Student: The target is bacteriocin-protection protein, or possibly one domain of it: MKANDDLPVVTFETREQLRAWLMENHATSAGIWLRIYKKASGVQSVAFEEVLDEGLCFGWSESMRRKGDEQSYLQKFTPRRTKGTTSKRNLEHAKRLIEEGKMMPAGLRALGMA

The starting binder is an antibody Fv: VH: EVQLEQSGAELMKPGASVKISCKATGYDFTEGTIEWIKQRPGHSLEWIGEIILLILHAYYNEKVKGKVTFTADASSNTAYMQLSSLTSEDSAVYYCARNNLDDNYWGQGTTLTVSS VL: DIELTQSPATLSVTPGDSVSLSCRASQSVNNYLHWYQQKSHESPRLLIKYASERESGIPSRFSGSGSGTDFTLSINSVETEDFGVYFCQQTLPWPLTFGGGTKLDIK

Structure prediction before any mutation:
Amino acid sequence: MKANDDLPVVTFETREQLRAWLMENHATSAGIWLRIYKKASGVQSVAFEEVLDEGLCFGWSESMRRKGDEQSYLQKFTPRRTKGTTSKRNLEHAKRLIEEGKMMPAGLRALGMA
Amino acid sequence: EVQLEQSGAELMKPGASVKISCKATGYDFTEGTIEWIKQRPGHSLEWIGEIILLILHAYYNEKVKGKVTFTADASSNTAYMQLSSLTSEDSAVYYCARNNLDDNYWGQGTTLTVSS
Amino acid sequence: DIELTQSPATLSVTPGDSVSLSCRASQSVNNYLHWYQQKSHESPRLLIKYASERESGIPSRFSGSGSGTDFTLSINSVETEDFGVYFCQQTLPWPLTFGGGTKLDIK
Repeated sequence: MKANDDLPVVTFETREQLRAWLMENHATSAGIWLRIYKKASGVQSVAFEEVLDEGLCFGWSESMRRKGDEQSYLQKFTPRRTKGTTSKRNLEHAKRLIEEGKMMPAGLRALGMA
Repeated sequence: EVQLEQSGAELMKPGASVKISCKATGYDFTEGTIEWIKQRPGHSLEWIGEIILLILHAYYNEKVKGKVTFTADASSNTAYMQLSSLTSEDSAVYYCARNNLDDNYWGQGTTLTVSS
Repeated sequence: DIELTQSPATLSVTPGDSVSLSCRASQSVNNYLHWYQQKSHESPRLLIKYASERESGIPSRFSGSGSGTDFTLSINSVETEDFGVYFCQQTLPWPLTFGGGTKLDIK
């Protein structure tokens, strides 16, 4: 993890936009700060649960959270740095994502399943 | 050392079914996947699909939907590919492979000939 | 499905020549592009993974470059053992796909 968090701040309105970005960038990007809007704000953005799911699909993980503005927070979202063993929780989520047709080869590799 | 040993050549009639085996040695069979690849004479490699051995989940190329079934038996460290309703278009060499990109191993190939 | 187009289909060279083989993807595969060599009556052999990472045991005369849609396999000073067919493969999304191959022949 970088000591200086100069990663770009990015907002996605939909899960599909986040996924499209990951398709293009997941292998080359060092990470982003995802701006996630609170539900009460009325501003459309990806939900945190969708970020977690797409992270599993592409081998990315969430970590540090930072204040955004009054309506949002920033979620650090970066490539998973270690390959290999996965928790039972992540395995169960991976099975669900496979059944939903959302899993990617990169995600299976990051989980040590491929 | 990792080895993938495939079953021998098959001569089959149209309409029959065949099951090709791929026995793995030298690694934990449940780690990773087994892929299956078809190669007709003079043609490129065609990915048929793969099976995730930890959970026994198969991904198939849509082009082979209904033709192919993958199975595996962890007690014998063997993966299987069954082809049904054989036609002359199924005549090819079939490879199994372990391609987790840290380890890349291919079986020796199984020649399938379908003729009336 | 992501289509991989390899060119040229056949390349005839004399040992000692240097060559470049092209693989073009119908849409971005990022760096999930790999190169295989297949000799007559043999299984494919991985040469280059992730566009540019040489597999263990592969001679340094083989190198790969490119990202996104345009990829190149280079062989510096071809040796007689290098003749055969070369395939590219993408592994970004399912279905995994291969190119049509480039045959490297002796002139």

How does it sit?

Tutor: Heavy CDR-H2 lays Ile52, Ile55 and His57 against target Lys95, Ile98, Leu108 and Met113. Light Trp94 covers target Met103, Met104, Pro105 and Leu108, while light Tyr32 hydrogen-bonds to target His26. Heavy Asp102 forms a salt bridge with target Lys83. Numbering is sequential along each chain. Every structure and effect here is a computed prediction, not a measurement.

Student: What does light N30Y/N31F do?

Tutor: It ranks worse than the start. In CDR-L1, light Asn30 hydrogen-bonds to the backbone of target Glu24, whereas tyrosine only rests against that residue. Light Phe31 finds no stable partner. The added bulk seems to buy little.

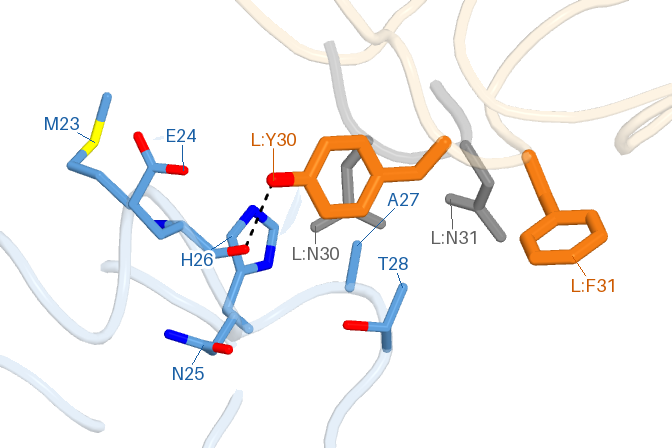
Light N30Y/N31F beside target Glu24 and Ala27, with old side chains gray, new ones orange and target residues blue. The close-ups each come from a single predicted structure, whose polar contacts are dashed; a bond that most other predictions lack is treated as absent in the text.

Student: And heavy Y59F/L101R?

Tutor: This is predicted to be advantageous and becomes the incumbent. Heavy Tyr59 only grazes target Ile98 and Met103, but phenylalanine settles against Ile98 and Leu108, plausibly because a ring without a hydroxyl suits these nonpolar residues. In CDR-H3, Arg101 gives up leucine's contact with target Arg109. This pair alone cannot separate their contributions.

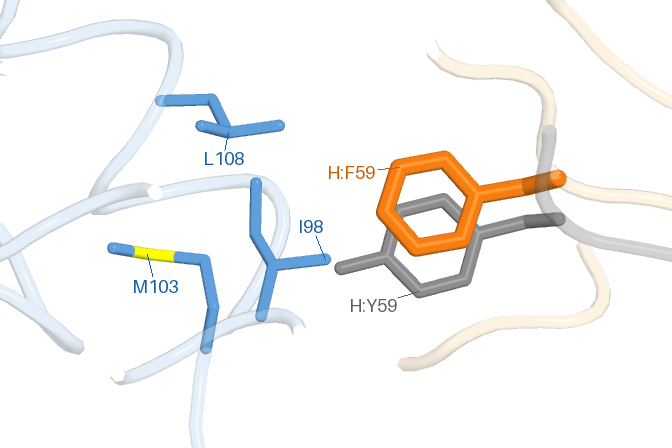
Heavy Y59F with target Ile98, Met103 and Leu108.

Student: What about heavy F59W with light L92W?

Tutor: The mutant is far less likely to bind, by the model. Heavy Trp59 keeps target Ile98 but loses Leu108. Light Trp92, in CDR-L3, adds target His26 and Phe58 to leucine's partners, Met23 and Met104, while light Tyr32 loses target Arg109. The larger rings may disturb the fit.

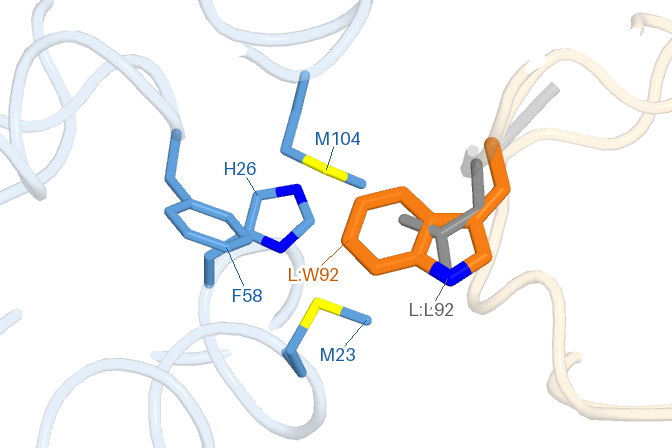
Light L92W with target Met23, His26, Phe58 and Met104.

Student: How does heavy I52V with light W94M fare?

Tutor: It is expected to reduce affinity. Of the four target residues under light Trp94, methionine retains only Leu108. Heavy Val52 trades target Met113 for Leu111, and the binder shifts, making new contacts through CDR-H1 but losing others. A flexible chain may be a poor substitute for the broad ring.

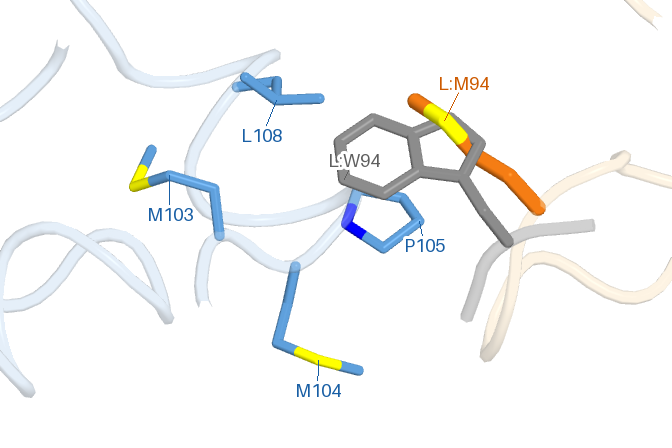
Light W94M with target Met103, Met104, Pro105 and Leu108.

Student: Suppose we combine heavy G32D with light W94F.

Tutor: That ranks far worse, and the model cannot place the binder reliably. Heavy Gly32, in CDR-H1, lies near the target's last three residues, where aspartate would add bulk and charge. Light Phe94 offers less ring surface than tryptophan. Either could be responsible.

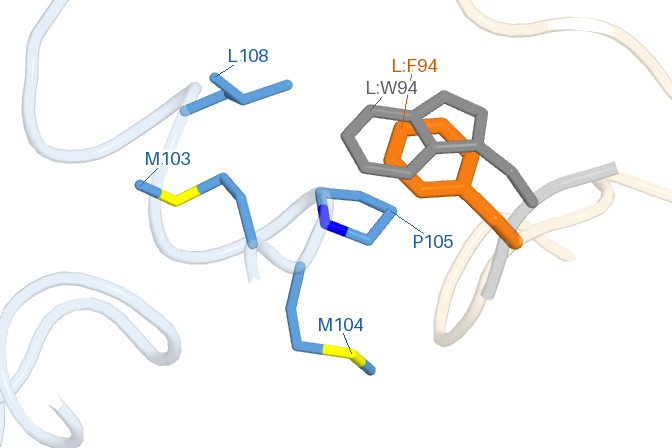
Light W94F with target Met103, Met104, Pro105 and Leu108.

Student: And light N31F/W94F?

Tutor: This is predicted to be severely damaging, again without a dependable binding arrangement. Light Asn31 merely brushes target Ala27, so suspicion falls on losing Trp94, though N31F also appears in an earlier unfavorable mutant.

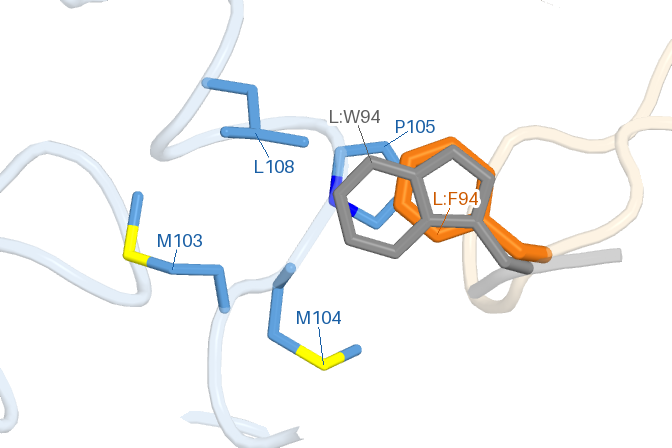
Light W94F against target Met103 to Pro105 and Leu108.

Student: What happens with light W94I alone?

Tutor: Binding becomes much less likely, by the model, and no trustworthy pose emerges. Here the loss belongs to one position. Isoleucine is hydrophobic too, so what matters is probably tryptophan's wide, flat face spanning target Met103 to Pro105 and Leu108.

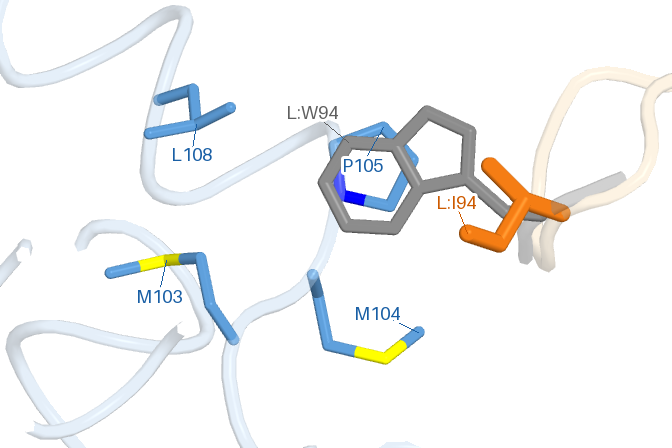
Light W94I overlaid on the earlier design's pose, with target Met103, Met104, Pro105 and Leu108.

Student: How about heavy I52V with light P93Q?

Tutor: The pair is expected to enhance affinity, and it becomes the incumbent. Heavy Val52 keeps target Met113 and releases Leu108. Light Gln93, like proline, only skims the target. Light Asn30 exchanges its hydrogen bond for contact with target Ala27, and light Leu92 loses its packing. These contacts do not explain the gain.

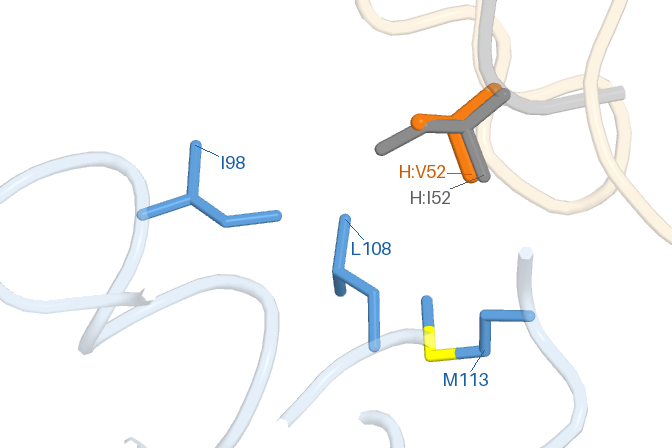
Heavy I52V with target Ile98, Leu108 and Met113.

Student: What does heavy N100Y do?

Tutor: It ranks better and is carried forward. The tyrosine only brushes target Gly112 and Ala114, but neighboring heavy Arg101 now lies against target Lys83 and makes a backbone-to-backbone hydrogen bond with Ala114. The ring may help position CDR-H3, outweighing losses such as light Thr91's hydrogen bond to target Arg109.

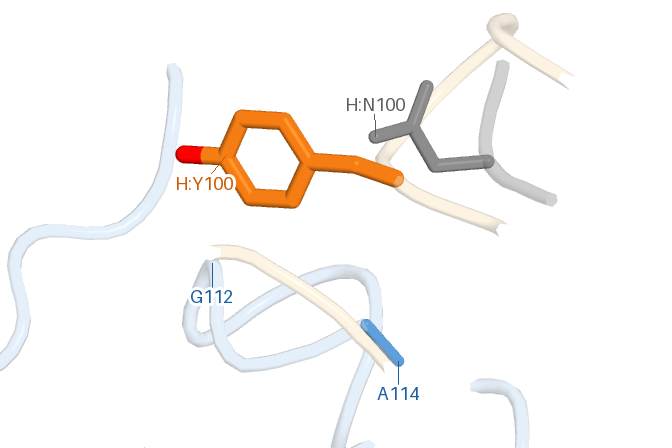
Heavy N100Y with target Gly112 and Ala114.

Student: And heavy Y100F with light Q93P?

Tutor: They are predicted to be tolerated, with no real change, so the incumbent stays. Heavy Phe100 rests on target Ala114, suggesting the hydroxyl is dispensable. Restored light Pro93 remains peripheral, which hints that heavy Val52 supplied the earlier pair's gain.

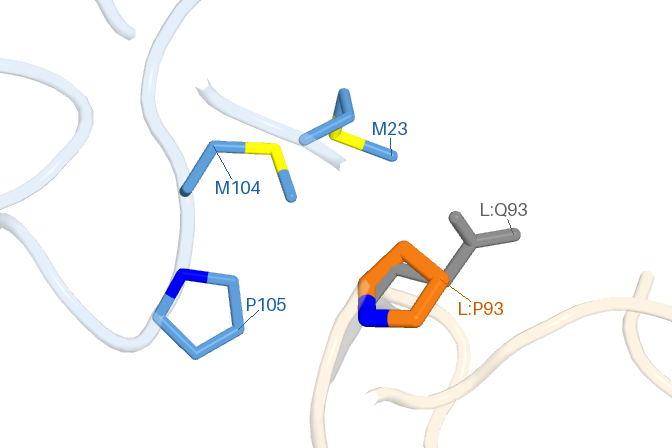
Light Q93P with target Met23, Met104 and Pro105.

Student: What about heavy L54V with light W94F?

Tutor: The mutant ranks worse, and its pose moves. Heavy Val54 still meets target Leu91, as leucine does. Light Phe94 holds target Pro105 and Leu108 but loses both methionines, consistent with a ring too small for the patch.

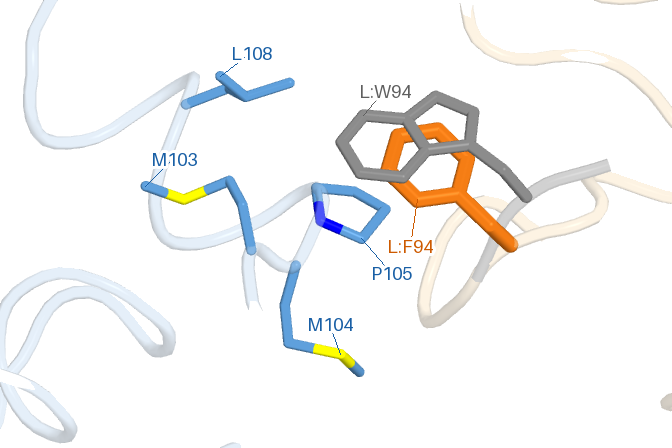
Light W94F beside target Met103, Met104, Pro105 and Leu108.

Student: What if heavy R101L restores the leucine?

Tutor: Predicted affinity is essentially unchanged, and Arg101 stays. Leucine loses target Lys83 but keeps the hydrogen bond to Ala114, which needs only backbone atoms. That suggests heavy Y59F drove the gain when it arrived with the arginine.

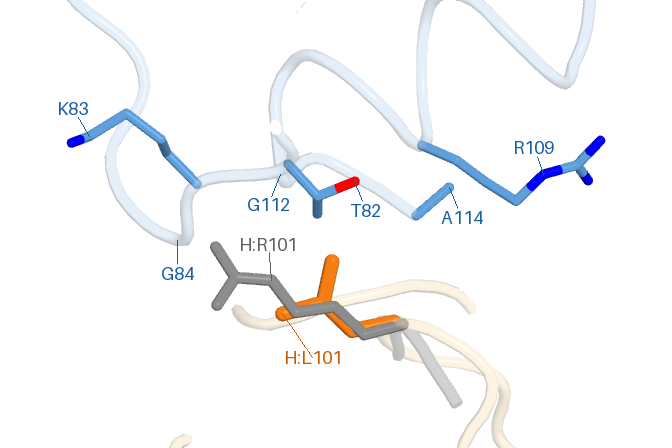
Heavy R101L with target Lys83, Arg109 and Ala114.

Student: How does heavy G32Q with light Y32V do?

Tutor: It is less likely to bind, by the model. Light Tyr32 hydrogen-bonds to target His26 and lies against His26, Ala27 and Arg109. Valine, short and without a hydroxyl, only grazes Ala27. Heavy Gln32 adds little contact, and heavy Arg101 loses its backbone bond, so both chains may contribute.

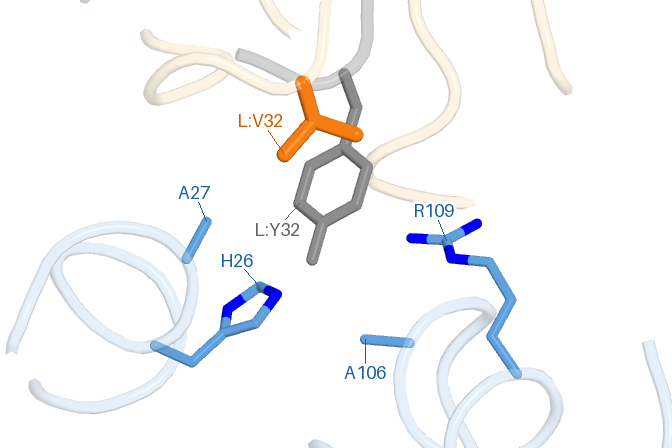
Light Y32V with target His26, Ala27, Ala106 and Arg109.

Student: And heavy I55R/F59W?

Tutor: A large drop in affinity is expected, with no reliable placement. In the incumbent, heavy Ile55 sits against target Lys95 and Met113, so arginine could bring like charges together. Heavy Trp59 may also be too large for phenylalanine's place by target Ile98 and Leu108.

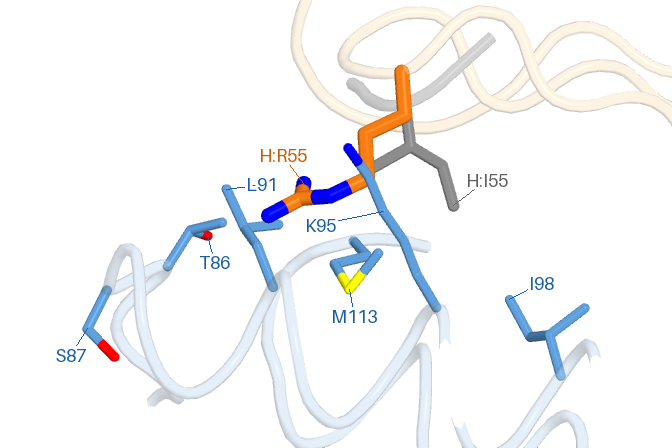
Heavy I55R overlaid on the earlier design's pose, with target Leu91, Lys95, Ile98 and Met113.

Student: What does heavy L54M/R101K give?

Tutor: It ranks level with the incumbent and is not kept. Heavy Met54 preserves the contact with target Leu91 and also reaches Thr86, while heavy Lys101 only skims target Lys83 and Ala114. Both positions seem accommodating, although opposing effects could cancel.

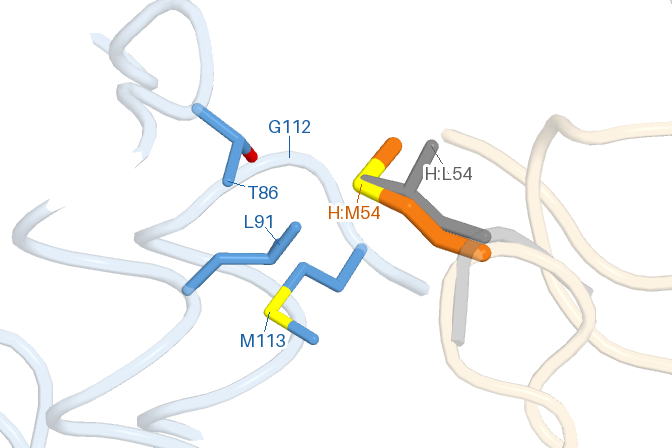
Heavy L54M with target Thr86, Leu91, Gly112 and Met113.

Student: And heavy R101Q with light N31S?

Tutor: These are predicted to be tolerated without benefit, so the incumbent stands. Heavy Gln101 keeps arginine's contacts and adds hydrogen bonds to the backbone of target Arg109 and Ala114. Light Ser31, like asparagine, hardly reaches target Ala27. Extra hydrogen bonds need not help, perhaps because they replace bonds to water.

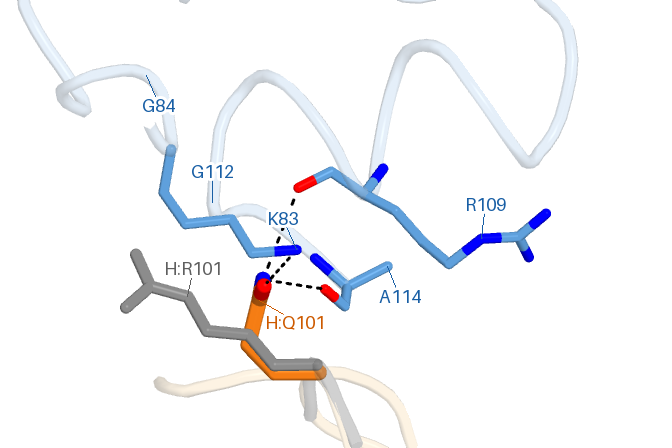
Heavy R101Q with target Lys83, Arg109 and Ala114.

Student: Which design is best overall?

Tutor: The one with heavy I52V/Y59F/N100Y/L101R and light P93Q. It ranks far better than the start, and its interface is confidently predicted: VH: EVQLEQSGAELMKPGASVKISCKATGYDFTEGTIEWIKQRPGHSLEWIGEIVLLILHAFYNEKVKGKVTFTADASSNTAYMQLSSLTSEDSAVYYCARNYRDDNYWGQGTTLTVSS VL: DIELTQSPATLSVTPGDSVSLSCRASQSVNNYLHWYQQKSHESPRLLIKYASERESGIPSRFSGSGSGTDFTLSINSVETEDFGVYFCQQTLQWPLTFGGGTKLDIK

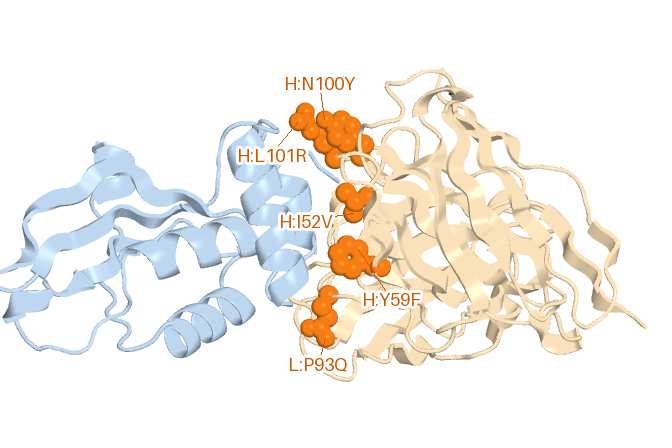
The final complex, with the target pale blue, the binder pale orange and side chains that differ from the start as orange spheres.

Student: So what does this target want from a binder?

Tutor: The predictions favor tryptophan at light 94, covering target Met103, Met104, Pro105 and Leu108. Every mutant replacing it ranks worse. They also favor light Tyr32 against target His26, and a largely nonpolar heavy CDR-H2: Val52 and Ile55 by target Met113, leucine or methionine at 54 by Leu91, and Phe59 by Ile98 and Leu108. An aromatic ring suits heavy 100, while heavy 101 accepts varied side chains.

Above all, avoid shrinking light Trp94. With less certainty, since these mutations come in pairs, avoid tryptophan at heavy 59 or light 92, positive charge at heavy 55, replacing heavy Gly32, and aromatic bulk at light 30 and 31.